Designing a nanobody against a PRD domain-containing protein

How can a binder cover greasy side chains while satisfying the polar and charged groups among them? That is the problem posed by this site on a PRD domain-containing protein from Eubacteriales, where helices and loops present both kinds of chemistry. All structures and outcomes here are computed from models of the binding interface, and none is measured.

The target sequence, possibly one domain of the protein: MELKEELYTRLQILEDGGLISDRVTACCKQVIELILEEKPDVDGERFGMFVTHLAMAMQRVRTGQQENPIDSQVLETVKMDVAYPRAEAFSRKMFPVCGVEFPQTEQDFLKVHLCNLFT

The starting nanobody: QLQLVESGGGLVQPGGSLRLSCEASGFTLSIISVGWYRQAPGKQRELVAFIFSFGLKIYADSVKGRFTISRDNAKNTVYLQMNSLRPEDTAIYYCAAFRRSVDGSEEYWGKGTPVTVSS

This is the structural model for those sequences.
Amino acid sequence: MELKEELYTRLQILEDGGLISDRVTACCKQVIELILEEKPDVDGERFGMFVTHLAMAMQRVRTGQQENPIDSQVLETVKMDVAYPRAEAFSRKMFPVCGVEFPQTEQDFLKVHLCNLFT
Amino acid sequence: QLQLVESGGGLVQPGGSLRLSCEASGFTLSIISVGWYRQAPGKQRELVAFIFSFGLKIYADSVKGRFTISRDNAKNTVYLQMNSLRPEDTAIYYCAAFRRSVDGSEEYWGKGTPVTVSS
């Protein structure tokens, strides 16, 4: 719960700095709740990096931008990781809450981050 | 000016070990993703091991359990520890750094370090 408050503060700093909208902040708070239900002992540093990436990815989609795709050999290797089935399953709960339609390039990166979280 | 320099290659007998180094100058490796790739004559360059900026490590199936990627932030260096080497590991090994940005990803490649595994 203290970790949740720290992440909410981080999101507020990003919003106050004009880097994300208040809508992105609200959606990220919902995702934070889902992750804490899924893995209550999640590593705080990994979680912070994930939340920041998620917020910026949502903002990119809202402004019509996106990142380049992950190297295909790297992506195929990640899909064989033992954490990938859990990350994939969780993403199906997470994406509807985000309020944007992520292109595949963003979905792939988010799933890699989820693998890192669930490891 | 951004440069990556590989070192540590050489001739080794089957079953031997080598440690490759990738030292960066002009930028900090701890905040970017780094991969080791290899290319044998007449073959496509293939992923060997990869470490994401956020710390997740992945390995090609052919090297799992034998190779280990690691990062030393104090030395601004990424390593590939190669154990139980086989003749099919013979290749030129390249270090690559990947920096993601809003206007596209930037790739930086070293010139390669040759590894020969032979009796």

Residues are numbered sequentially along each chain, not by an antibody convention. Each trial makes a mutation in the working design, the best binder so far.

Q: What does Ser101Arg in CDR3 do?

A: It is predicted to strengthen binding and enters the working design. Serine only grazes target Glu67, whereas arginine hydrogen-bonds through its backbone to target Asn68. Binder Phe52 also gains contact with target Phe109, so the benefit may be indirect.

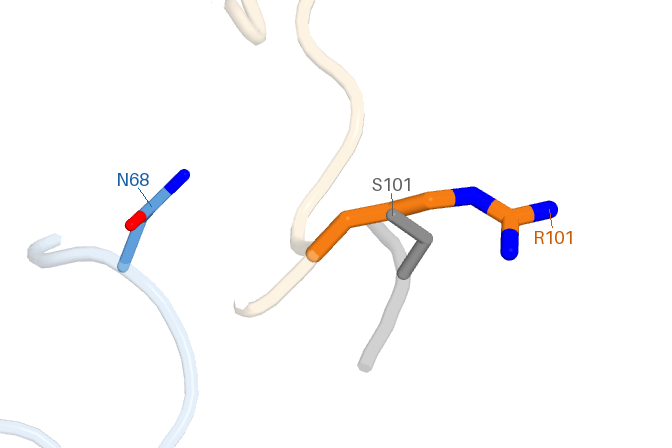
Ser101Arg beside target Asn68, with the old side chain gray, the new one orange and target residues blue. Each close-up shows one of several predicted models, with close polar atoms joined by dashes; some don't hold up in repeat predictions, and the text doesn't count them.

Q: How does Leu56Tyr in CDR2 fare?

A: Predicted affinity rises, and the mutation is kept. Leucine rests against target Asn116. Tyrosine holds that contact, extends to target Val112 and Cys115, and hydrogen-bonds to target Asp81. Its broad ring probably covers this helical surface more fully.

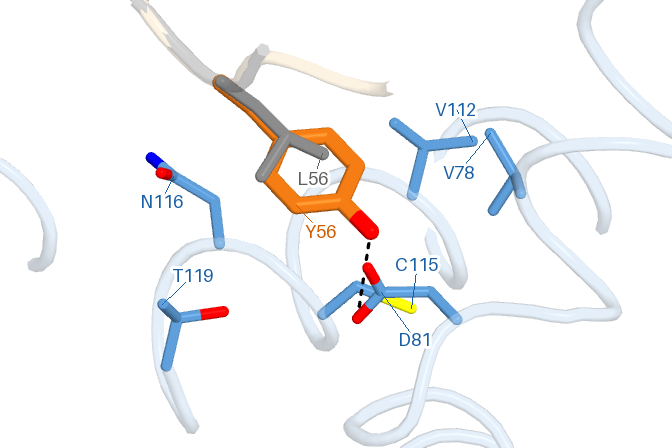
Leu56Tyr among target Asp81, Val112, Cys115 and Asn116.

Q: What follows from Tyr56Lys at the same position?

A: The predicted effect is negative, so tyrosine stays. Lysine forms a salt bridge with target Asp81 but gives up target Val112 and Cys115. Binder Arg100 also loses its hydrogen bond to the target's Asn68 backbone and sits near the like-charged target Arg60. The new charge pair apparently cannot repay these costs.

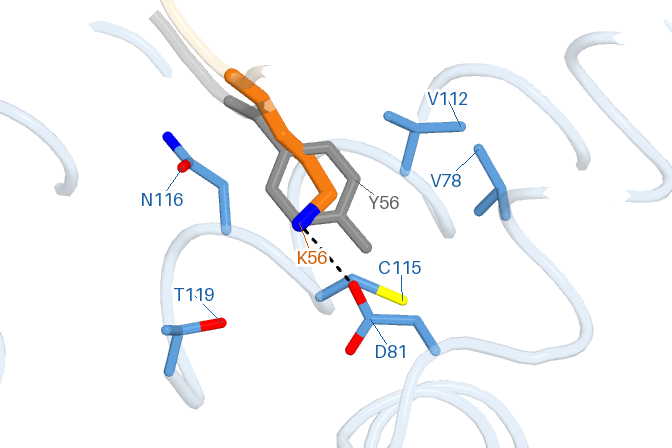
Tyr56Lys with target Asp81, Val112, Cys115 and Asn116.

Q: What about Asp103Gly in CDR3?

A: Predicted affinity is about the same, and aspartate is retained. It has no stable contact to lose, and glycine merely brushes target Gln66 and Asn68.

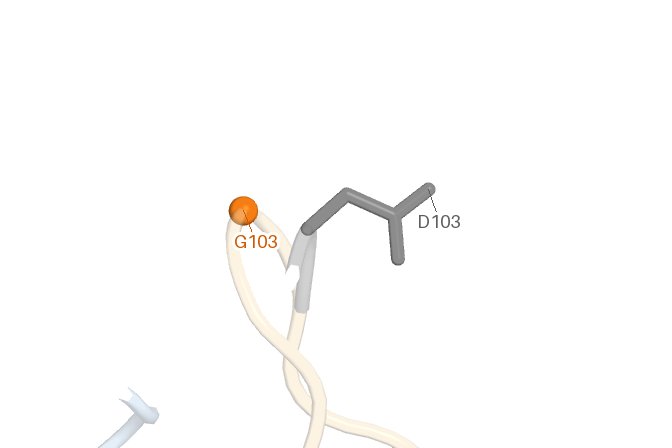
Asp103Gly, with no target residue near enough to draw.

Q: How does Arg101Tyr in CDR3 compare?

A: The predicted effect is neutral, so arginine stays. In this comparison arginine has no consistent contact, while tyrosine's backbone hydrogen-bonds to target Asn68. That bond evidently does not require an arginine side chain.

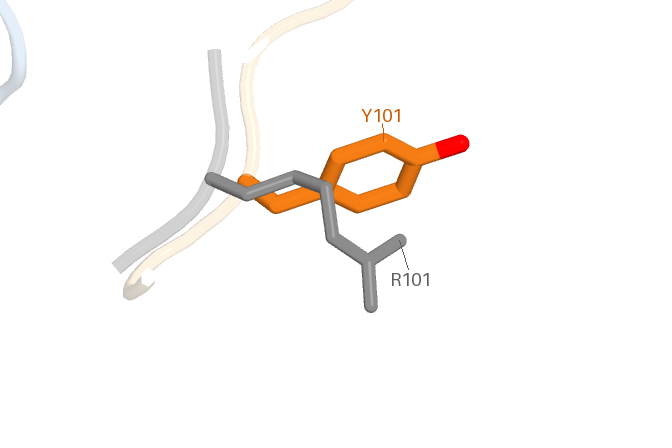
Arg101Tyr, with no target residue close enough to show.

Q: What happens with Tyr56Phe in CDR2?

A: Predicted binding is essentially unchanged, and the working design keeps tyrosine. Phenylalanine cannot hydrogen-bond to target Asp81, but lies against it and still covers target Val112, Cys115 and Asn116. This suggests that the ring matters more than the hydroxyl.

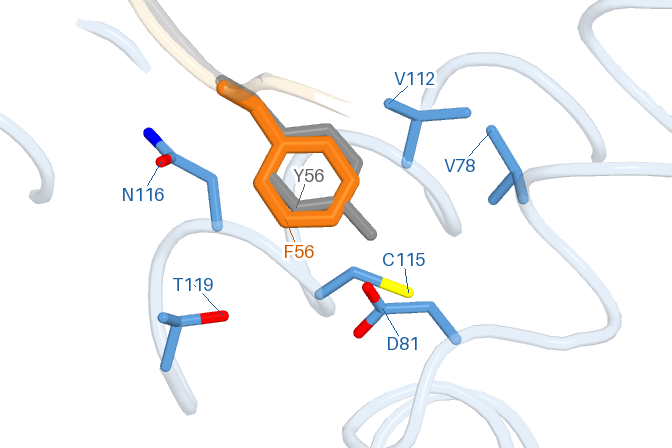
Tyr56Phe beside target Asp81, Val112, Cys115 and Asn116.

Q: What does Phe54Val in CDR2 do?

A: It is predicted to destabilize the complex greatly and is dropped. Phenylalanine contacts target Met49, Phe109, Val112, His113 and Asn116. Valine misses Phe109 and Val112, probably because it is too short. Binder Phe52 also loses target Phe109, and binder Arg100 loses its bond to target Asn68.

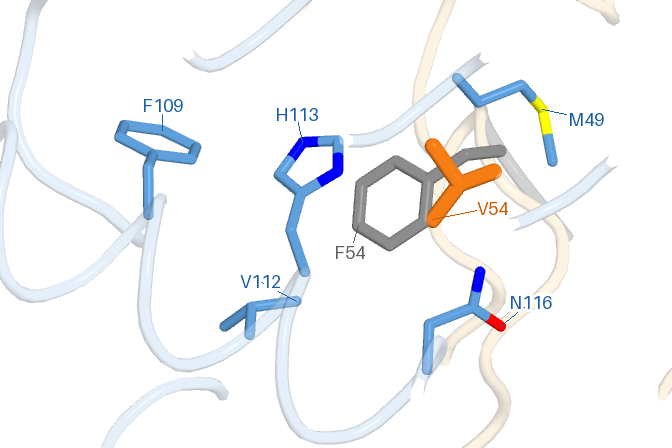
Phe54Val among target Met49, Phe109, Val112, His113 and Asn116.

Q: How does Tyr56Ser in CDR2 fare?

A: Predicted affinity falls sharply, so tyrosine remains. Serine keeps only the contact with target Asn116, and nearby binder Phe54 loses target Met49, Phe109 and Asn116. A large side chain here may help to seat that neighbor.

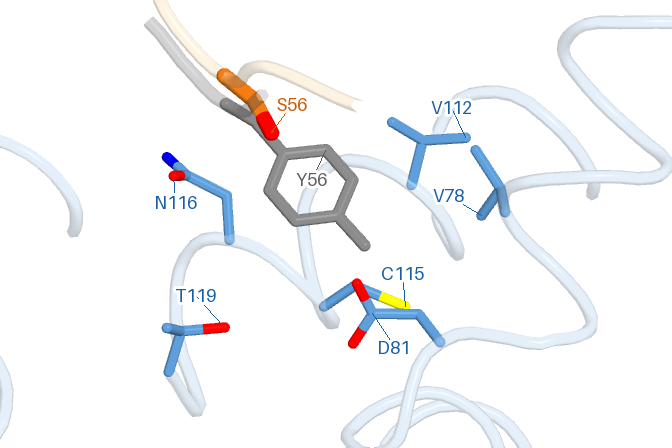
Tyr56Ser with target Asp81, Val112, Cys115 and Asn116.

Q: What comes of Thr28Ile in CDR1?

A: Predicted affinity holds level, and the mutation is not kept. Neither side chain makes lasting contact with the target.

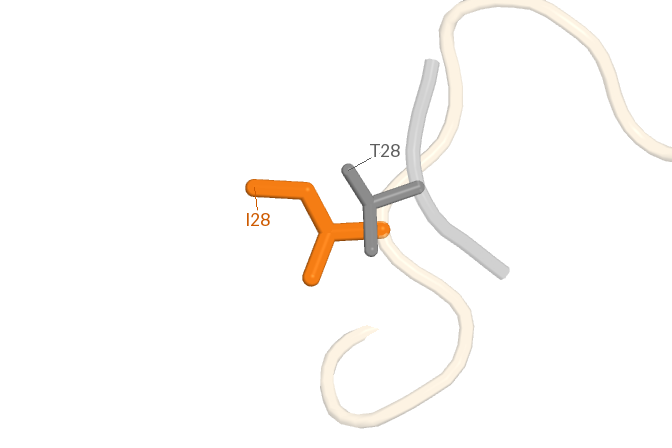
Thr28Ile, with no target residue within drawing range.

Q: What about Phe54Ser in CDR2?

A: The variant is predicted to bind far more weakly and is discarded. Small, polar serine only skims target Met49, His113 and Asn116, presumably leaving the ring's space unfilled. As with valine, binder Phe52 and Arg100 lose contacts too.

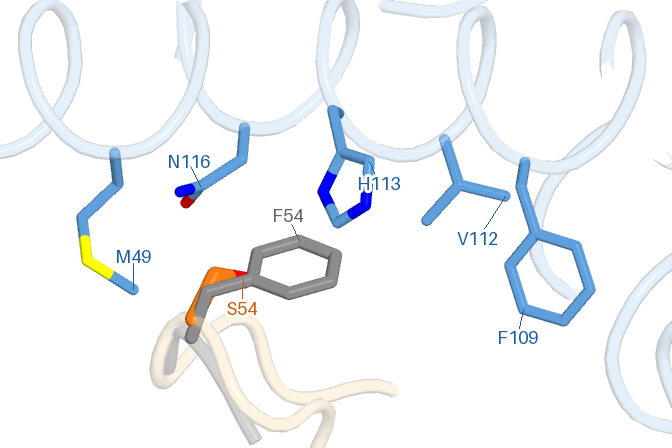
Phe54Ser among target Met49, Phe109, Val112, His113 and Asn116.

Q: What happens with Ile32Tyr in CDR1?

A: It is predicted to stabilize the complex and joins the working design. Neither residue touches the target steadily. Elsewhere, binder Arg101 gains a hydrogen bond with target Asn68, backbone to backbone, while binder Tyr37 loses its bond to target Asp71 and binder Ser105 loses packing against target Asn68. These mixed changes do not clearly explain the gain.

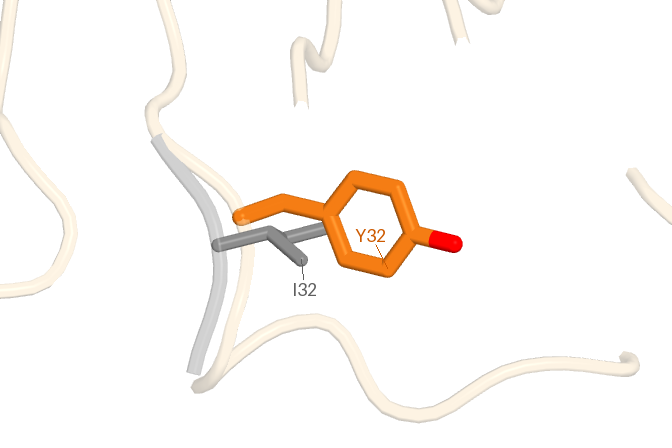
Ile32Tyr, with no target residue near enough to draw.

Q: How does Phe52Val in CDR2 compare?

A: The predicted effect is strongly negative, so phenylalanine stays. Its ring spans target Val74, Val78, Phe109 and Val112, a wholly hydrophobic patch. With valine the binder cannot be placed reliably, so lost packing is a likely cause but remains an inference.

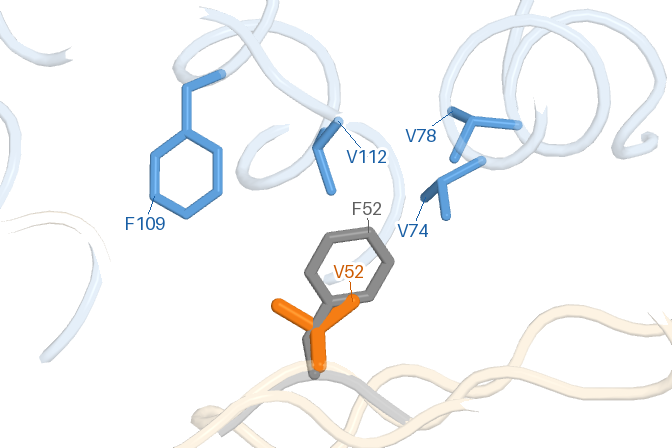
Phe52Val laid onto the earlier design's pose, beside target Val74, Val78, Phe109 and Val112.

Q: What follows from Phe54Arg in CDR2?

A: It is predicted to weaken binding severely and is rejected. No dependable model of the complex emerges. A flexible, charged side chain is probably a poor substitute for a ring lying against target Met49, Phe109 and Val112.

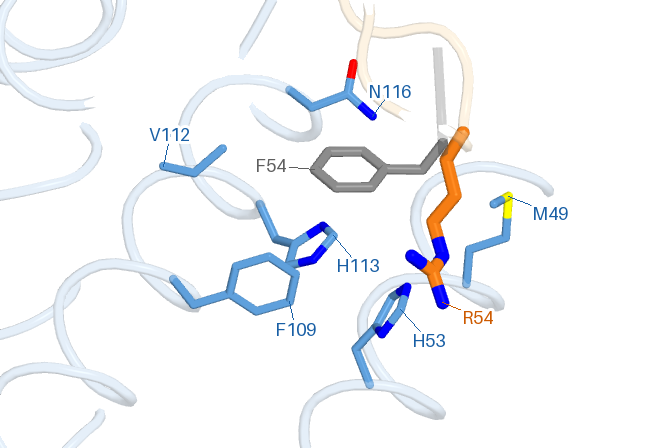
Phe54Arg with target Met49, His53, Phe109, Val112, His113 and Asn116.

Q: What does the reversal Arg101Ser in CDR3 do?

A: Predicted affinity hardly moves, and arginine is carried on. Both residues make the same hydrogen bond from backbone to backbone with target Asn68. Arginine's earlier advantage does not show now that binder Tyr32 is present, so its value may depend on context.

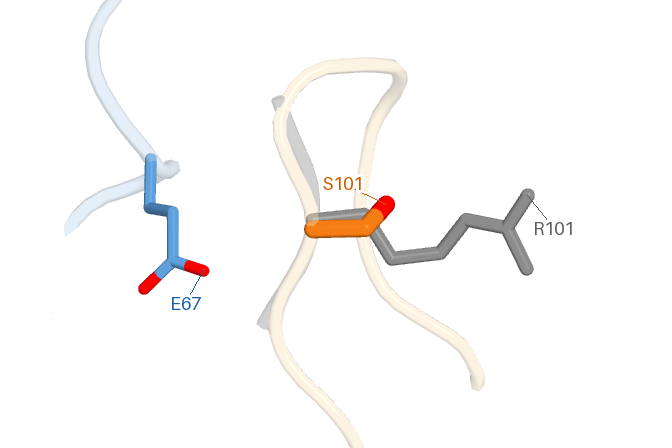
Arg101Ser beside target Glu67.

Q: How does Ile58Val in CDR2 fare?

A: The variant is predicted to bind about as tightly, and isoleucine stays. The shorter valine loses target Val74 but holds target Thr77 and Val78, which appears to be enough.

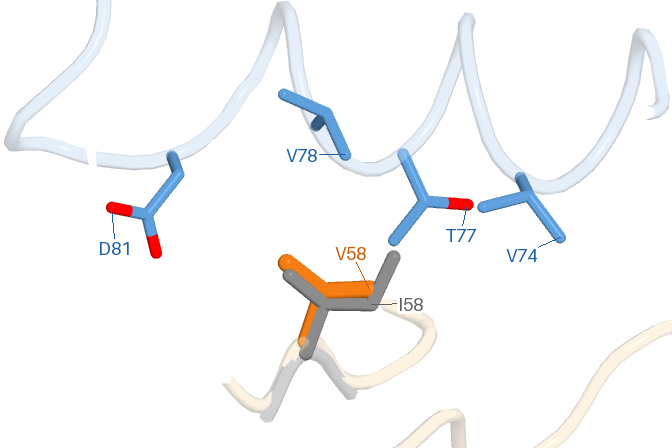
Ile58Val near target Val74, Thr77, Val78 and Asp81.

Q: What comes of Phe52Thr in CDR2?

A: Predicted affinity falls steeply, and the mutation is dropped. The binder's placement again becomes uncertain. Threonine is about the size of valine and more polar, so it probably cannot span the target's hydrophobic patch either.

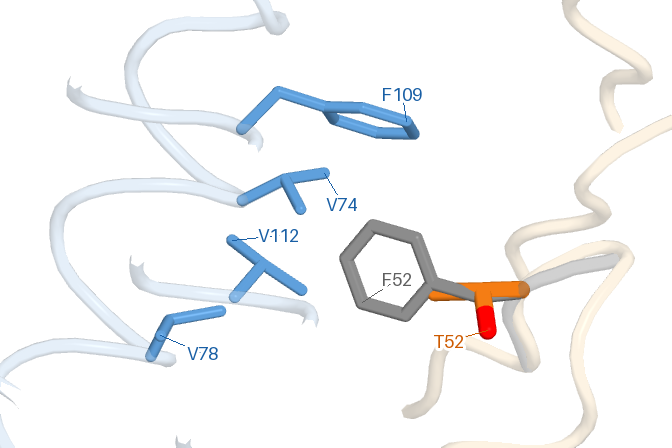
Phe52Thr laid onto the earlier design's pose, beside target Val74, Val78, Phe109 and Val112.

Q: What about Ser105Val in CDR3?

A: It is predicted to weaken binding, so serine remains. Valine presses against target Asn68, which serine only grazes. However, binder Arg101 trades its bond with the Asn68 backbone for another to the same residue, and binder Phe52 and Phe54 both lose target Phe109. The added bulk may shift the wider fit.

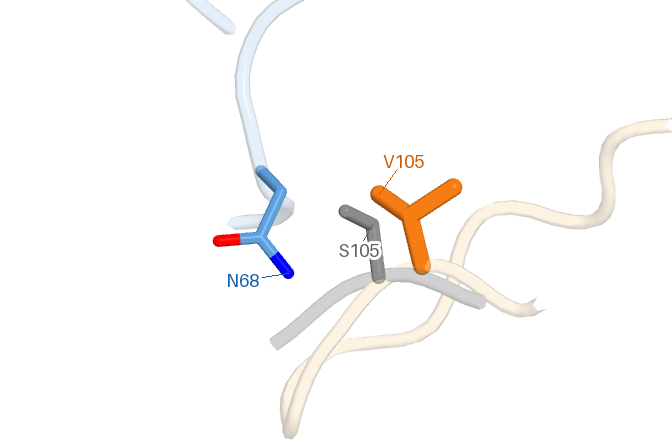
Ser105Val beside target Asn68.

Q: What happens with Phe54Tyr in CDR2?

A: The predicted effect is large and negative, and phenylalanine is retained. Tyrosine keeps target Met49, His113 and Asn116 but loses Phe109 and Val112. Binder Phe52 and Arg101 lose contacts as well. The site may be unable to accommodate a hydroxyl without displacing the ring.

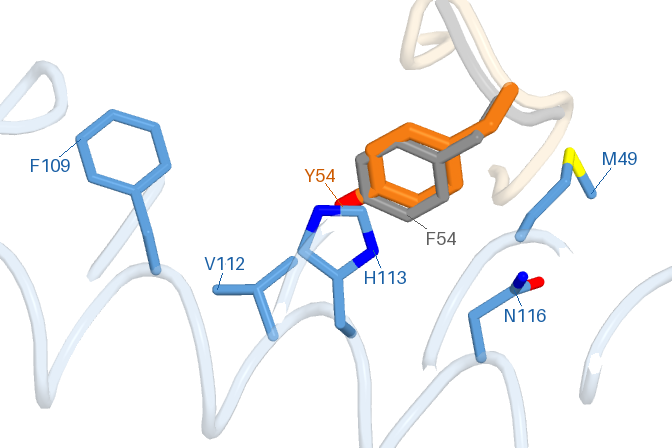
Phe54Tyr among target Met49, Phe109, Val112, His113 and Asn116.

Q: How does Tyr56Asp in CDR2 compare?

A: It is predicted to destabilize the complex greatly and is not kept. Tyrosine covers target Val78, Val112, Cys115 and Asn116 and bonds to target Asp81, whereas the variant has no trustworthy bound arrangement. Aspartate plausibly both sacrifices that packing and repels Asp81.

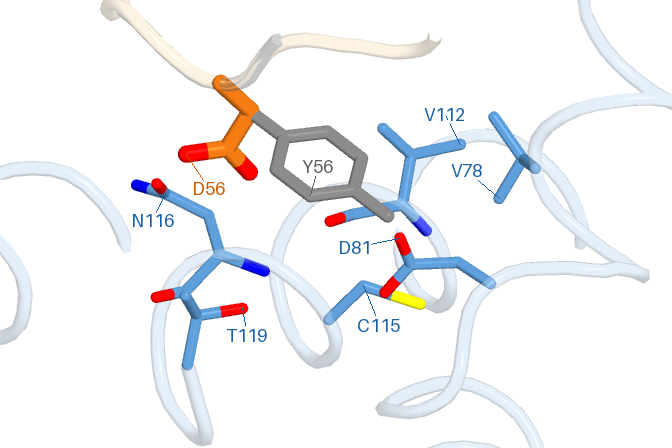
Tyr56Asp laid onto the earlier design's pose, near target Val78, Asp81, Val112, Cys115 and Asn116.

The best design overall carries Ile32Tyr/Leu56Tyr/Ser101Arg. It is predicted to bind far more tightly than the starting nanobody, and its interface is modelled with confidence.

Its sequence: QLQLVESGGGLVQPGGSLRLSCEASGFTLSIYSVGWYRQAPGKQRELVAFIFSFGYKIYADSVKGRFTISRDNAKNTVYLQMNSLRPEDTAIYYCAAFRRRVDGSEEYWGKGTPVTVSS

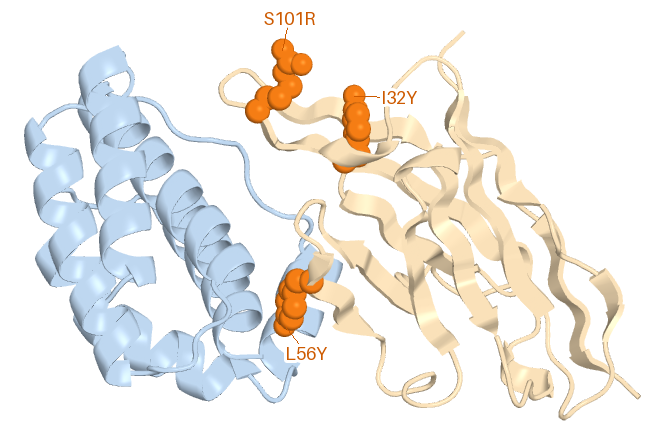
The final complex, with the target pale blue, the binder pale orange and the side chains of Ile32Tyr/Leu56Tyr/Ser101Arg as orange spheres.

What does this target want from a binder? The predictions favor aromatic CDR2 side chains against the target helices bearing Val74, Val78, Phe109 and Val112. They favor phenylalanine at binder positions 52 and 54, and either tyrosine or phenylalanine at 56, while position 58 accepts isoleucine or valine. Binder Arg45, Leu47 and Phe50 extend the modelled interface around target Gln73 and Val74, and binder Arg100 forms a salt bridge with target Glu67, although no trial tests these positions.

Along the target loop at Asn68, the modelled hydrogen bonds rely on backbone atoms, and binder position 101 tolerates several side chains. The predictions also favor tyrosine at binder position 32, for unclear reasons, and serine over valine at 105. They argue against small side chains at 52, 54 or 56, against the charged replacements tried at 54 and 56, and against even an added hydroxyl on the ring at 54.